# Mutations in a minibinder against Synechocystis sll1735

The target was the uncharacterized protein sll1735 from Synechocystis sp.

Target sequence: MPNIVEIAVSDERFSTLVTAVTAANLVDVLQSPGPFTVFAPTDTAFAKLPPGTITTLVQNIPQLARILTYHVVAGKFTQADLCRLSTVDSVEGSPIAIDCTEGFEVKNATVIIPDIEADNGIIHVIDNVILMG

Starting binder sequence: SLRNMLRRHIRRFLKSEGIFLTDKQLDRATDILIDMYVEVKKNPHRAEEIQEKKVKEFIDHVAEAKAANQ

Predicted structure:
């Protein structure tokens, strides 16, 4: 069973995420045993950000790392697990609001593909980048 | 390989930002990030210094390549 990084790297929809994670030096962290739950924005999700946002964030690695680690939760949380919660704490430290009343939403994003199992956790594919605050 | 997968992701990411690199320019951009990964792994206590240097090198190379390809 592939780990979280191997799944993301094997999928063309995550090219921005893979590039950002590499630039922020988070590859080894996300390959560690965890377990982790990752809310993974697609390239289409990143495209909803203002043009040049990711290029600017690459020039500010500490802020990029905080945004990326906001997408990561320590522990293995399925859709069913998350939908029993109103919030879950990110690795960054800020809470992520969970809303399952009309689907499966995390903060401002909809989970479009839930429960992708990896050997070190779970990936939930989301349609927007989520941000603290 | 990790390098080949990263190379494809970098090409796709830059294309989504409107930046086209030649194969040679893409190879260099990829090698900068691979070198960063390897160097940080060997020297984790210098990770912030190495990242700052290598990310600047990557950004400068992409900007130079973009200008050269116009």
């Amino acid at each position: 069973m592939p780990n979280i990084v191997e799944i993301a790297v094997s999928d063309e929809r995550f090219s921005t995420l893979v590039t950002a994670v590499t630039a922020a030096n988070l590859v080894d962290v996300l390959q560690s045993p965890g377990p982790f739950t990752v809310f993974a924005p697609t390239d289409t999700a990143f495209a909803k950000l203002p043009p040049g946002t990711i290029t600017t964030l690459v020039q500010n690695i500490p802020q990029l790392a905080r945004i990326l680690t906001y997408h990561v939760v320590a522990g293995k949380f399925t859709q069913a697990d998350l939908c029993r919660l109103s919030t879950v704490d990110s690795v960054e430290g800020s809470p992520i609001a969970i809303d399952c009343t009309e689907g499966f939403e995390v903060k401002n994003a909809t989970v479009i593909i839930p429960d992708i199992e990896a050997d070190n956790g779970i990936i939930h594919v989301i349609d927007n980048v989520i941000l603290m605050g | 390989s990790l390098r080949n997968m990263l190379r494809r992701h970098i090409r796709r990411f830059l294309k989504s930002e409107g930046i086209f690199l030649t194969d040679k320019q893409l190879d260099r951009a990829t090698d900068i990030l691979i070198d960063m990964y390897v160097e940080v792994k060997k020297n984790p206590h210098r990770a912030e210094e190495i990242q700052e240097k290598k990310v600047k090198e990557f950004i400068d190379h992409v900007a130079e390549a973009k200008a050269a390809n116009q």

All structures, and all effects of mutations on binding, were computed rather than measured.

## 1. Val40 and Ile59

The first mutant had threonine in place of Val40 and valine in place of Ile59; predicted binding held steady. On binder helix 2, Thr40 kept valine's contact with the target's loop residue Asn25 and added a hydrogen bond to it. On helix 3, the shorter Val59 still met target Gln59 but lost Val58. Gains and losses may have cancelled, and the starting sequence remained the working design.

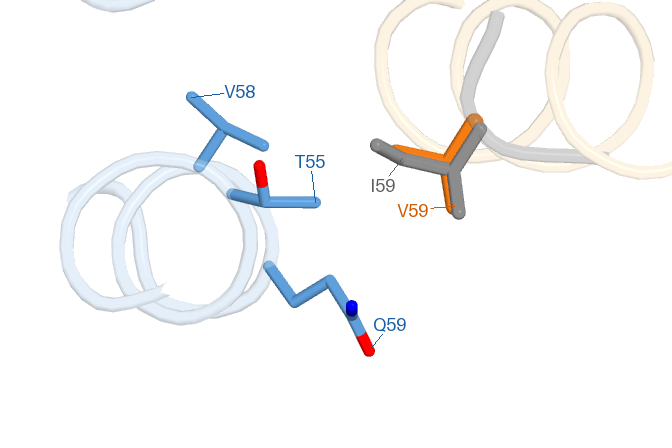
Valine (orange) in place of binder Ile59 (gray), with target Thr55, Val58 and Gln59 (blue). Only one of the repeated predictions is pictured each time, with dashes for its possible hydrogen bonds; the text goes by what most predictions agree on, which may be fewer bonds.

## 2. Arg12 and Tyr37

Given histidine in place of Arg12 and glycine in place of Tyr37, the binder was predicted to bind about as strongly. His12, on helix 1, stayed against target Ser15 but lacked arginine's hydrogen bond to it and salt bridge to Glu12. Gly37 gave up the ring's contacts with target Val27 and Asp28, and binder Lys41 lost its salt bridge to Asp28. The contacts did not explain why these losses cost so little. Neither mutation was kept.

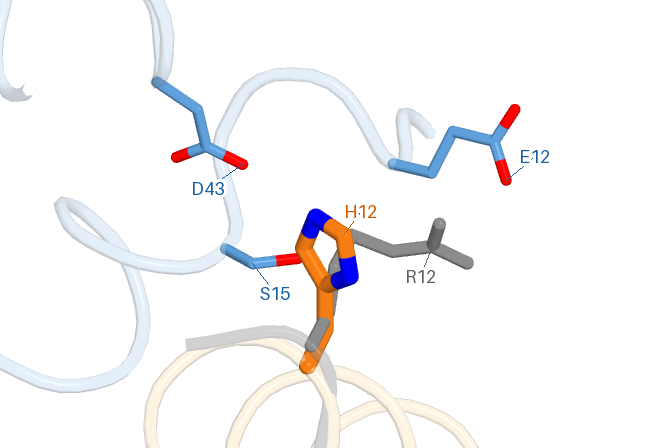
Histidine in place of binder Arg12, with target Glu12, Ser15 and Asp43.

## 3. Gln51

The model suggested that isoleucine in place of Gln51 lowered affinity. On helix 3, the glutamine had hydrogen-bonded to the backbone of target Ala23 and rested against Asn25. The mutant could not be placed reliably, so a mismatch between a nonpolar side chain and these polar groups was only an inference. Gln51 stayed.

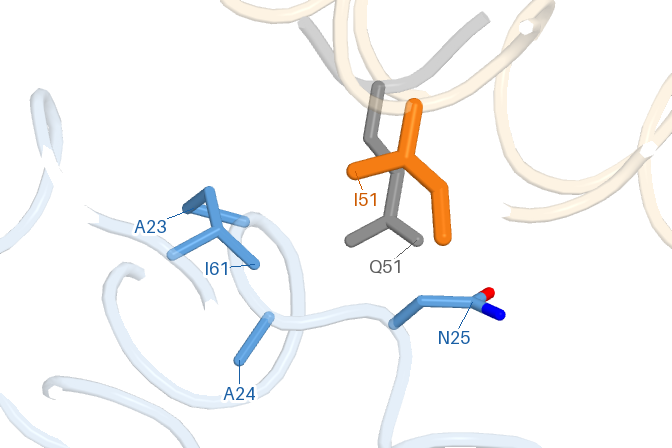
Isoleucine in place of binder Gln51, with target Ala23, Ala24, Asn25 and Ile61.

## 4. Asp23 and Ile59

Lysine in place of Asp23 and serine in place of Ile59 left the modelled interaction essentially undisturbed. Binder position 23, on helix 2, made no lasting target contact with either side chain. Ser59 only grazed target Val58 and Gln59, where isoleucine had packed, suggesting that this packing was dispensable in this background. The working design was unchanged.

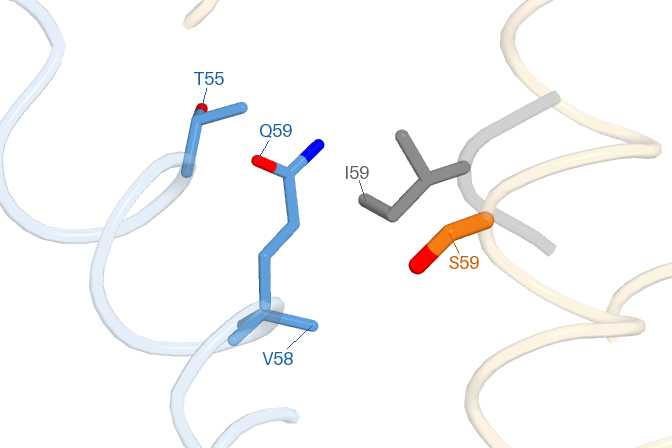
Serine in place of binder Ile59, with target Thr55, Val58 and Gln59.

## 5. His9 and Ile59

This mutant carried asparagine in place of His9 and threonine in place of Ile59; computed binding was preserved. On helix 1, Asn9 lost histidine's hydrogen bond to target Ser15 and its packing against Val9. It still bonded to the Val9 backbone and touched Ser15 and Val18, which may have sufficed. Thr59 retained target Val58 but not Gln59. Neither mutation was carried forward.

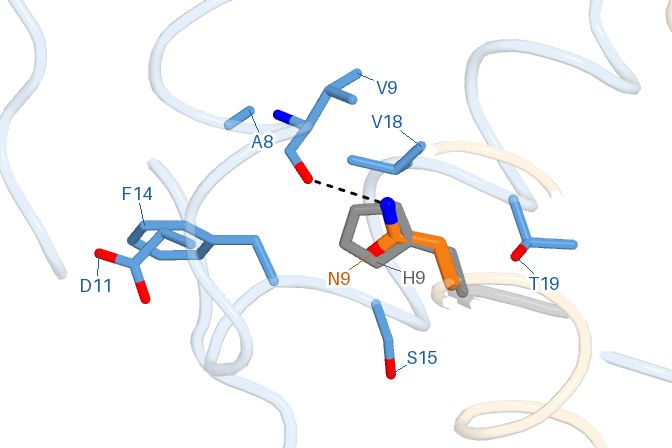
Asparagine in place of binder His9, with target Val9, Ser15 and Val18.

## 6. Val40 and Glu48

With threonine in place of Val40 and aspartate in place of Glu48, the binder was expected to bind slightly more tightly. Here Thr40 merely brushed target Asn25, against which valine had packed, and binder position 48, on helix 3, had no persistent target contact before or after. The contacts did not account for the small gain. Both mutations entered the working design.

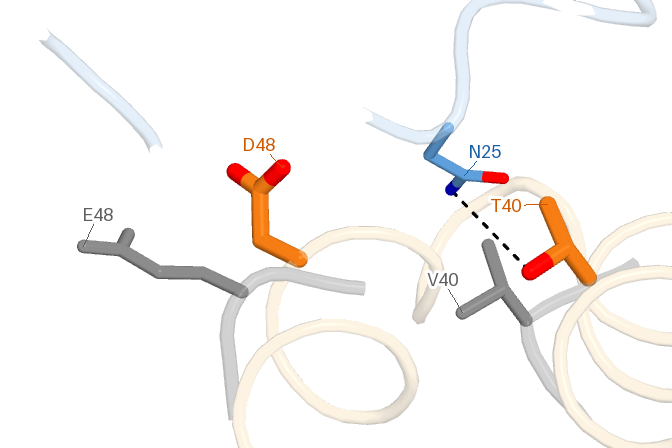
Threonine in place of binder Val40 and aspartate in place of Glu48, with target Asn25.

## 7. Ile59 and His61

Valine was tried in place of Ile59, with tyrosine in place of His61; predicted binding dropped. Val59 again lost target Val58, while binder position 61, on helix 3, held no steady contact in either form. Elsewhere, binder Leu33 parted from target Thr22, and binder Tyr37 lost a hydrogen bond to target Gln31. Since Val59 had been tolerated in mutant 1, its shorter reach alone was a doubtful explanation. Both mutations were discarded.

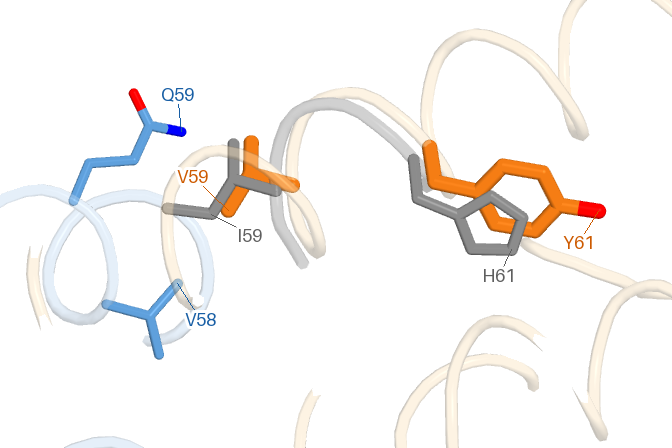
Valine in place of binder Ile59 and tyrosine in place of His61, with target Val58 and Gln59.

## 8. Ala47 and Gln51

When given serine in place of Ala47 and threonine in place of Gln51, the binder was predicted to bind more strongly. Ala47 had scarcely reached target Asn25, whereas Ser47 hydrogen-bonded to it. Thr51 also bonded to Asn25 and stayed packed against it, giving up glutamine's bonds to the backbone of target Ala23 and Ala24. Short hydroxyl side chains on helix 3 may have suited the asparagine's amide, although neither mutation was tested alone. Both were kept.

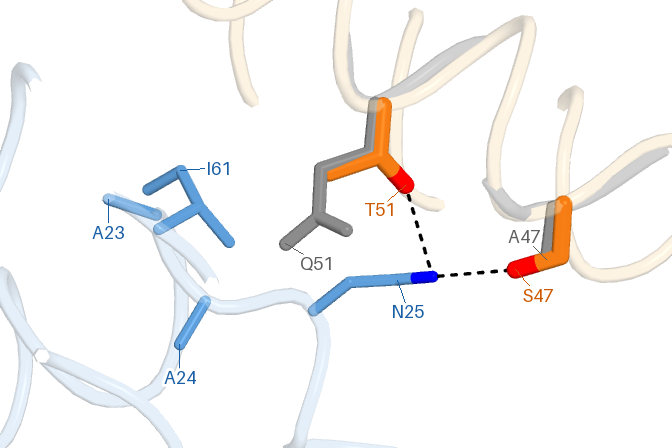
Threonine in place of binder Gln51 and serine in place of Ala47, with target Ala23, Ala24, Asn25 and Ile61.

## 9. Phe13 and Thr40

The model suggested that glutamine in place of Phe13 and leucine in place of Thr40 left affinity far lower. In the working design, Phe13 on helix 1 lay against target Thr16, Thr19 and Ile54, and Thr40 touched and hydrogen-bonded to target Asn25. No dependable arrangement emerged for the mutant complex. Loss of the ring's nonpolar packing, loss of the hydroxyl, or both could have been responsible. The mutant was set aside.

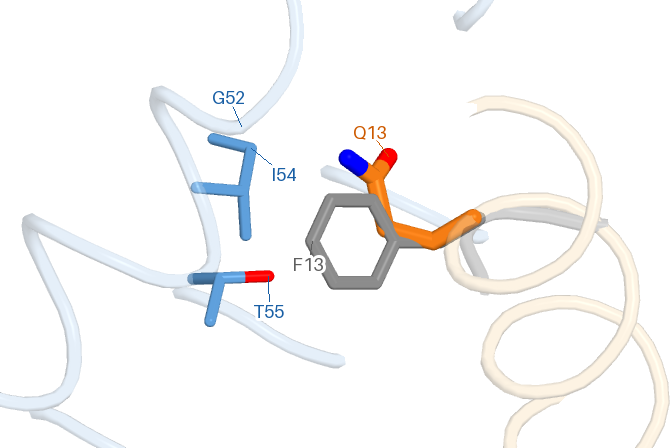
Glutamine in place of binder Phe13, with the old binder laid onto the new pose and target Gly52, Ile54 and Thr55 drawn.

## 10. His9 and Arg12

Glutamine in place of His9 and lysine in place of Arg12 undermined the predicted interaction. Gln9 bonded to the backbone of target Ala8, Val9 and Asp11, and Lys12 formed a salt bridge with target Asp43, but neither retained its predecessor's hydrogen bond to target Ser15. Binder Glu17 and Tyr37 also lost bonds to target Gly52 and Asp28, respectively. These losses together may have outweighed the new contacts, and the working design stood.

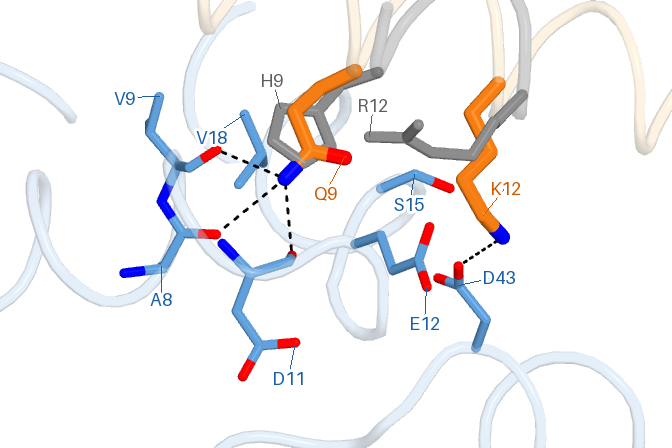
Glutamine in place of binder His9 and lysine in place of Arg12, with target Ala8, Val9, Asp11, Ser15 and Asp43.

## 11. Met36

This mutant had glutamine in place of Met36; modelled binding was enhanced. On helix 2, methionine had rested against target Ala23 and Asn25, whereas glutamine hydrogen-bonded to the backbone of target Thr22 and Ala23. Its amide plausibly satisfied backbone groups exposed near the end of that target helix. Binder Val55 also gained contact with Ala23, although binder Thr51 lost its bond to Asn25. Gln36 joined the working design.

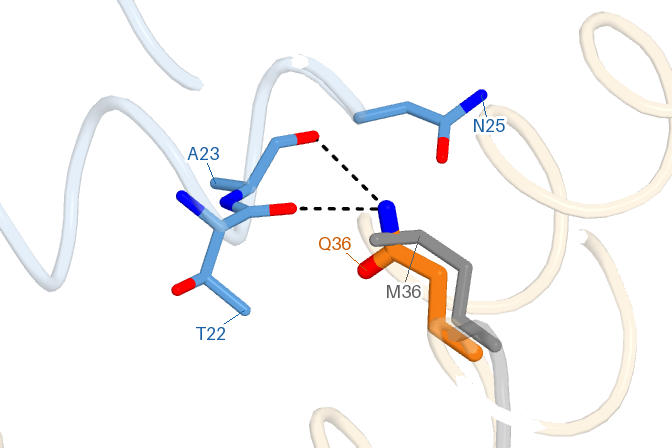
Glutamine in place of binder Met36, with target Thr22, Ala23 and Asn25.

## 12. Arg12 and Gln36

With tryptophan in place of Arg12 and tyrosine in place of Gln36, the binder was expected to bind far less tightly. The mutations removed the arginine paired with target Glu12 and the amide bonded to target Thr22 and Ala23. The bulky rings may have fitted poorly, but the mutant's placement was too uncertain to reveal their contacts. Neither was retained.

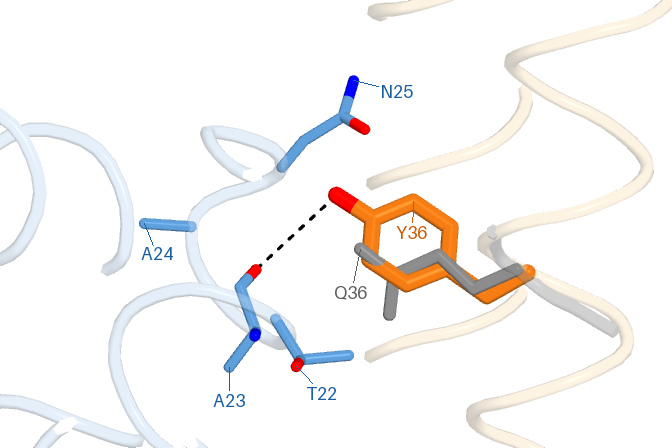
Tyrosine in place of binder Gln36, with target Thr22, Ala23, Ala24 and Asn25.

## 13. Thr51 and Ile59

Glutamine was tried in place of Thr51, with serine in place of Ile59; computed binding fell sharply. Threonine had touched only target Asn25, while Gln51 also reached target Ile61 and regained the backbone bonds to Ala23 and Ala24. However, binder Gln36 lost its bond to Ala23 and binder Ser47 its bond to Asn25, and Ser59 hardly met target Val58 and Gln59. Gln51 and Ser59 had coexisted without penalty in mutant 4, so the background probably mattered, perhaps because Gln36 and Gln51 now competed for the same backbone. The mutant was dropped.

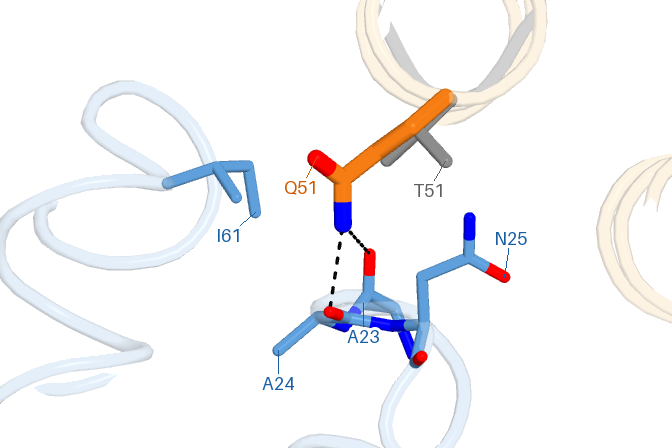
Glutamine in place of binder Thr51, with target Ala23, Ala24, Asn25 and Ile61.

## 14. Gln36 and Ser47

Given leucine in place of Gln36 and alanine in place of Ser47, the binder was predicted to bind more strongly. Leu36 exchanged glutamine's backbone bonds for packing against target Ala23 and Asn25, and Ala47, lacking serine's hydrogen bond, only skimmed Asn25. Leucine may have covered this patch with less flexibility than methionine and a lower cost of shedding water than glutamine, but its effect was not separated from alanine's. Both mutations were kept.

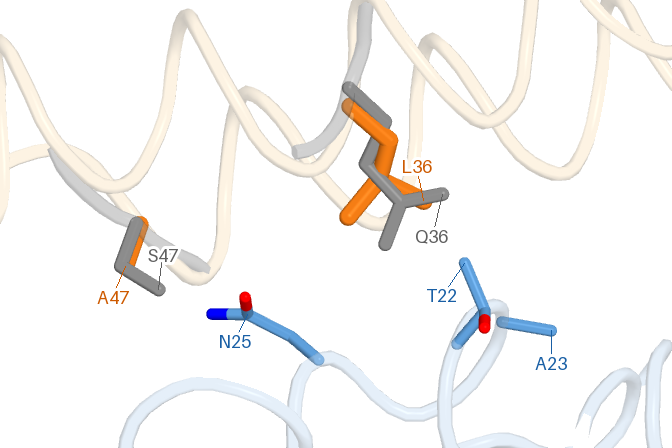
Leucine in place of binder Gln36 and alanine in place of Ser47, with target Thr22, Ala23 and Asn25.

## The resulting design and the target's preferences

Mutant 14 was the best design overall, with a confidently modelled interface and far better predicted binding than the start. It carried leucine in place of Met36, threonine in place of Val40, aspartate in place of Glu48 and threonine in place of Gln51.

Final binder sequence: SLRNMLRRHIRRFLKSEGIFLTDKQLDRATDILIDLYVETKKNPHRADEITEKKVKEFIDHVAEAKAANQ

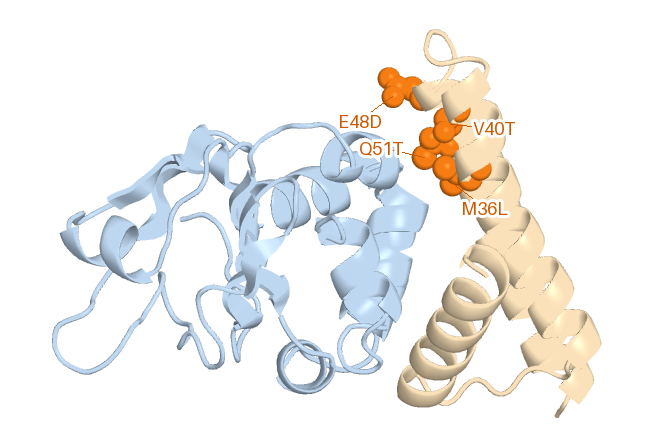
The final complex, with the target pale blue, the binder pale orange and side chains that differ from the start as orange spheres.

On binder helix 1, the predictions favored keeping a hydrogen-bonding His9 against target Val9 and Ser15, a positive Arg12 beside target Glu12, and an aromatic Phe13 over target Thr16, Thr19 and Ile54. Asn9 and His12 were each tolerated in a double mutant.

The predicted gains centered on target Ala23 and Asn25. There the favored binder residues were leucine at 36 (with Ala47), ahead of glutamine and then methionine (both with Ser47), and small, hydroxyl-bearing threonines at 40 and 51. Nonpolar binder Val55 and Ile59 covered the region around target Val58, while binder Tyr37 and Lys41 made contacts around target Asp28 that appeared less essential.

The predictions argued against isoleucine at binder position 51, large aromatics at 12 and 36 together, and Gln13 with Leu40. They also disfavored Gln9 with Lys12, Val59 with Tyr61 and, in the Gln36 background, Gln51 with Ser59. Added hydrogen bonds did not reliably improve predicted binding, which seemed to depend more on how neighboring side chains fitted the target together.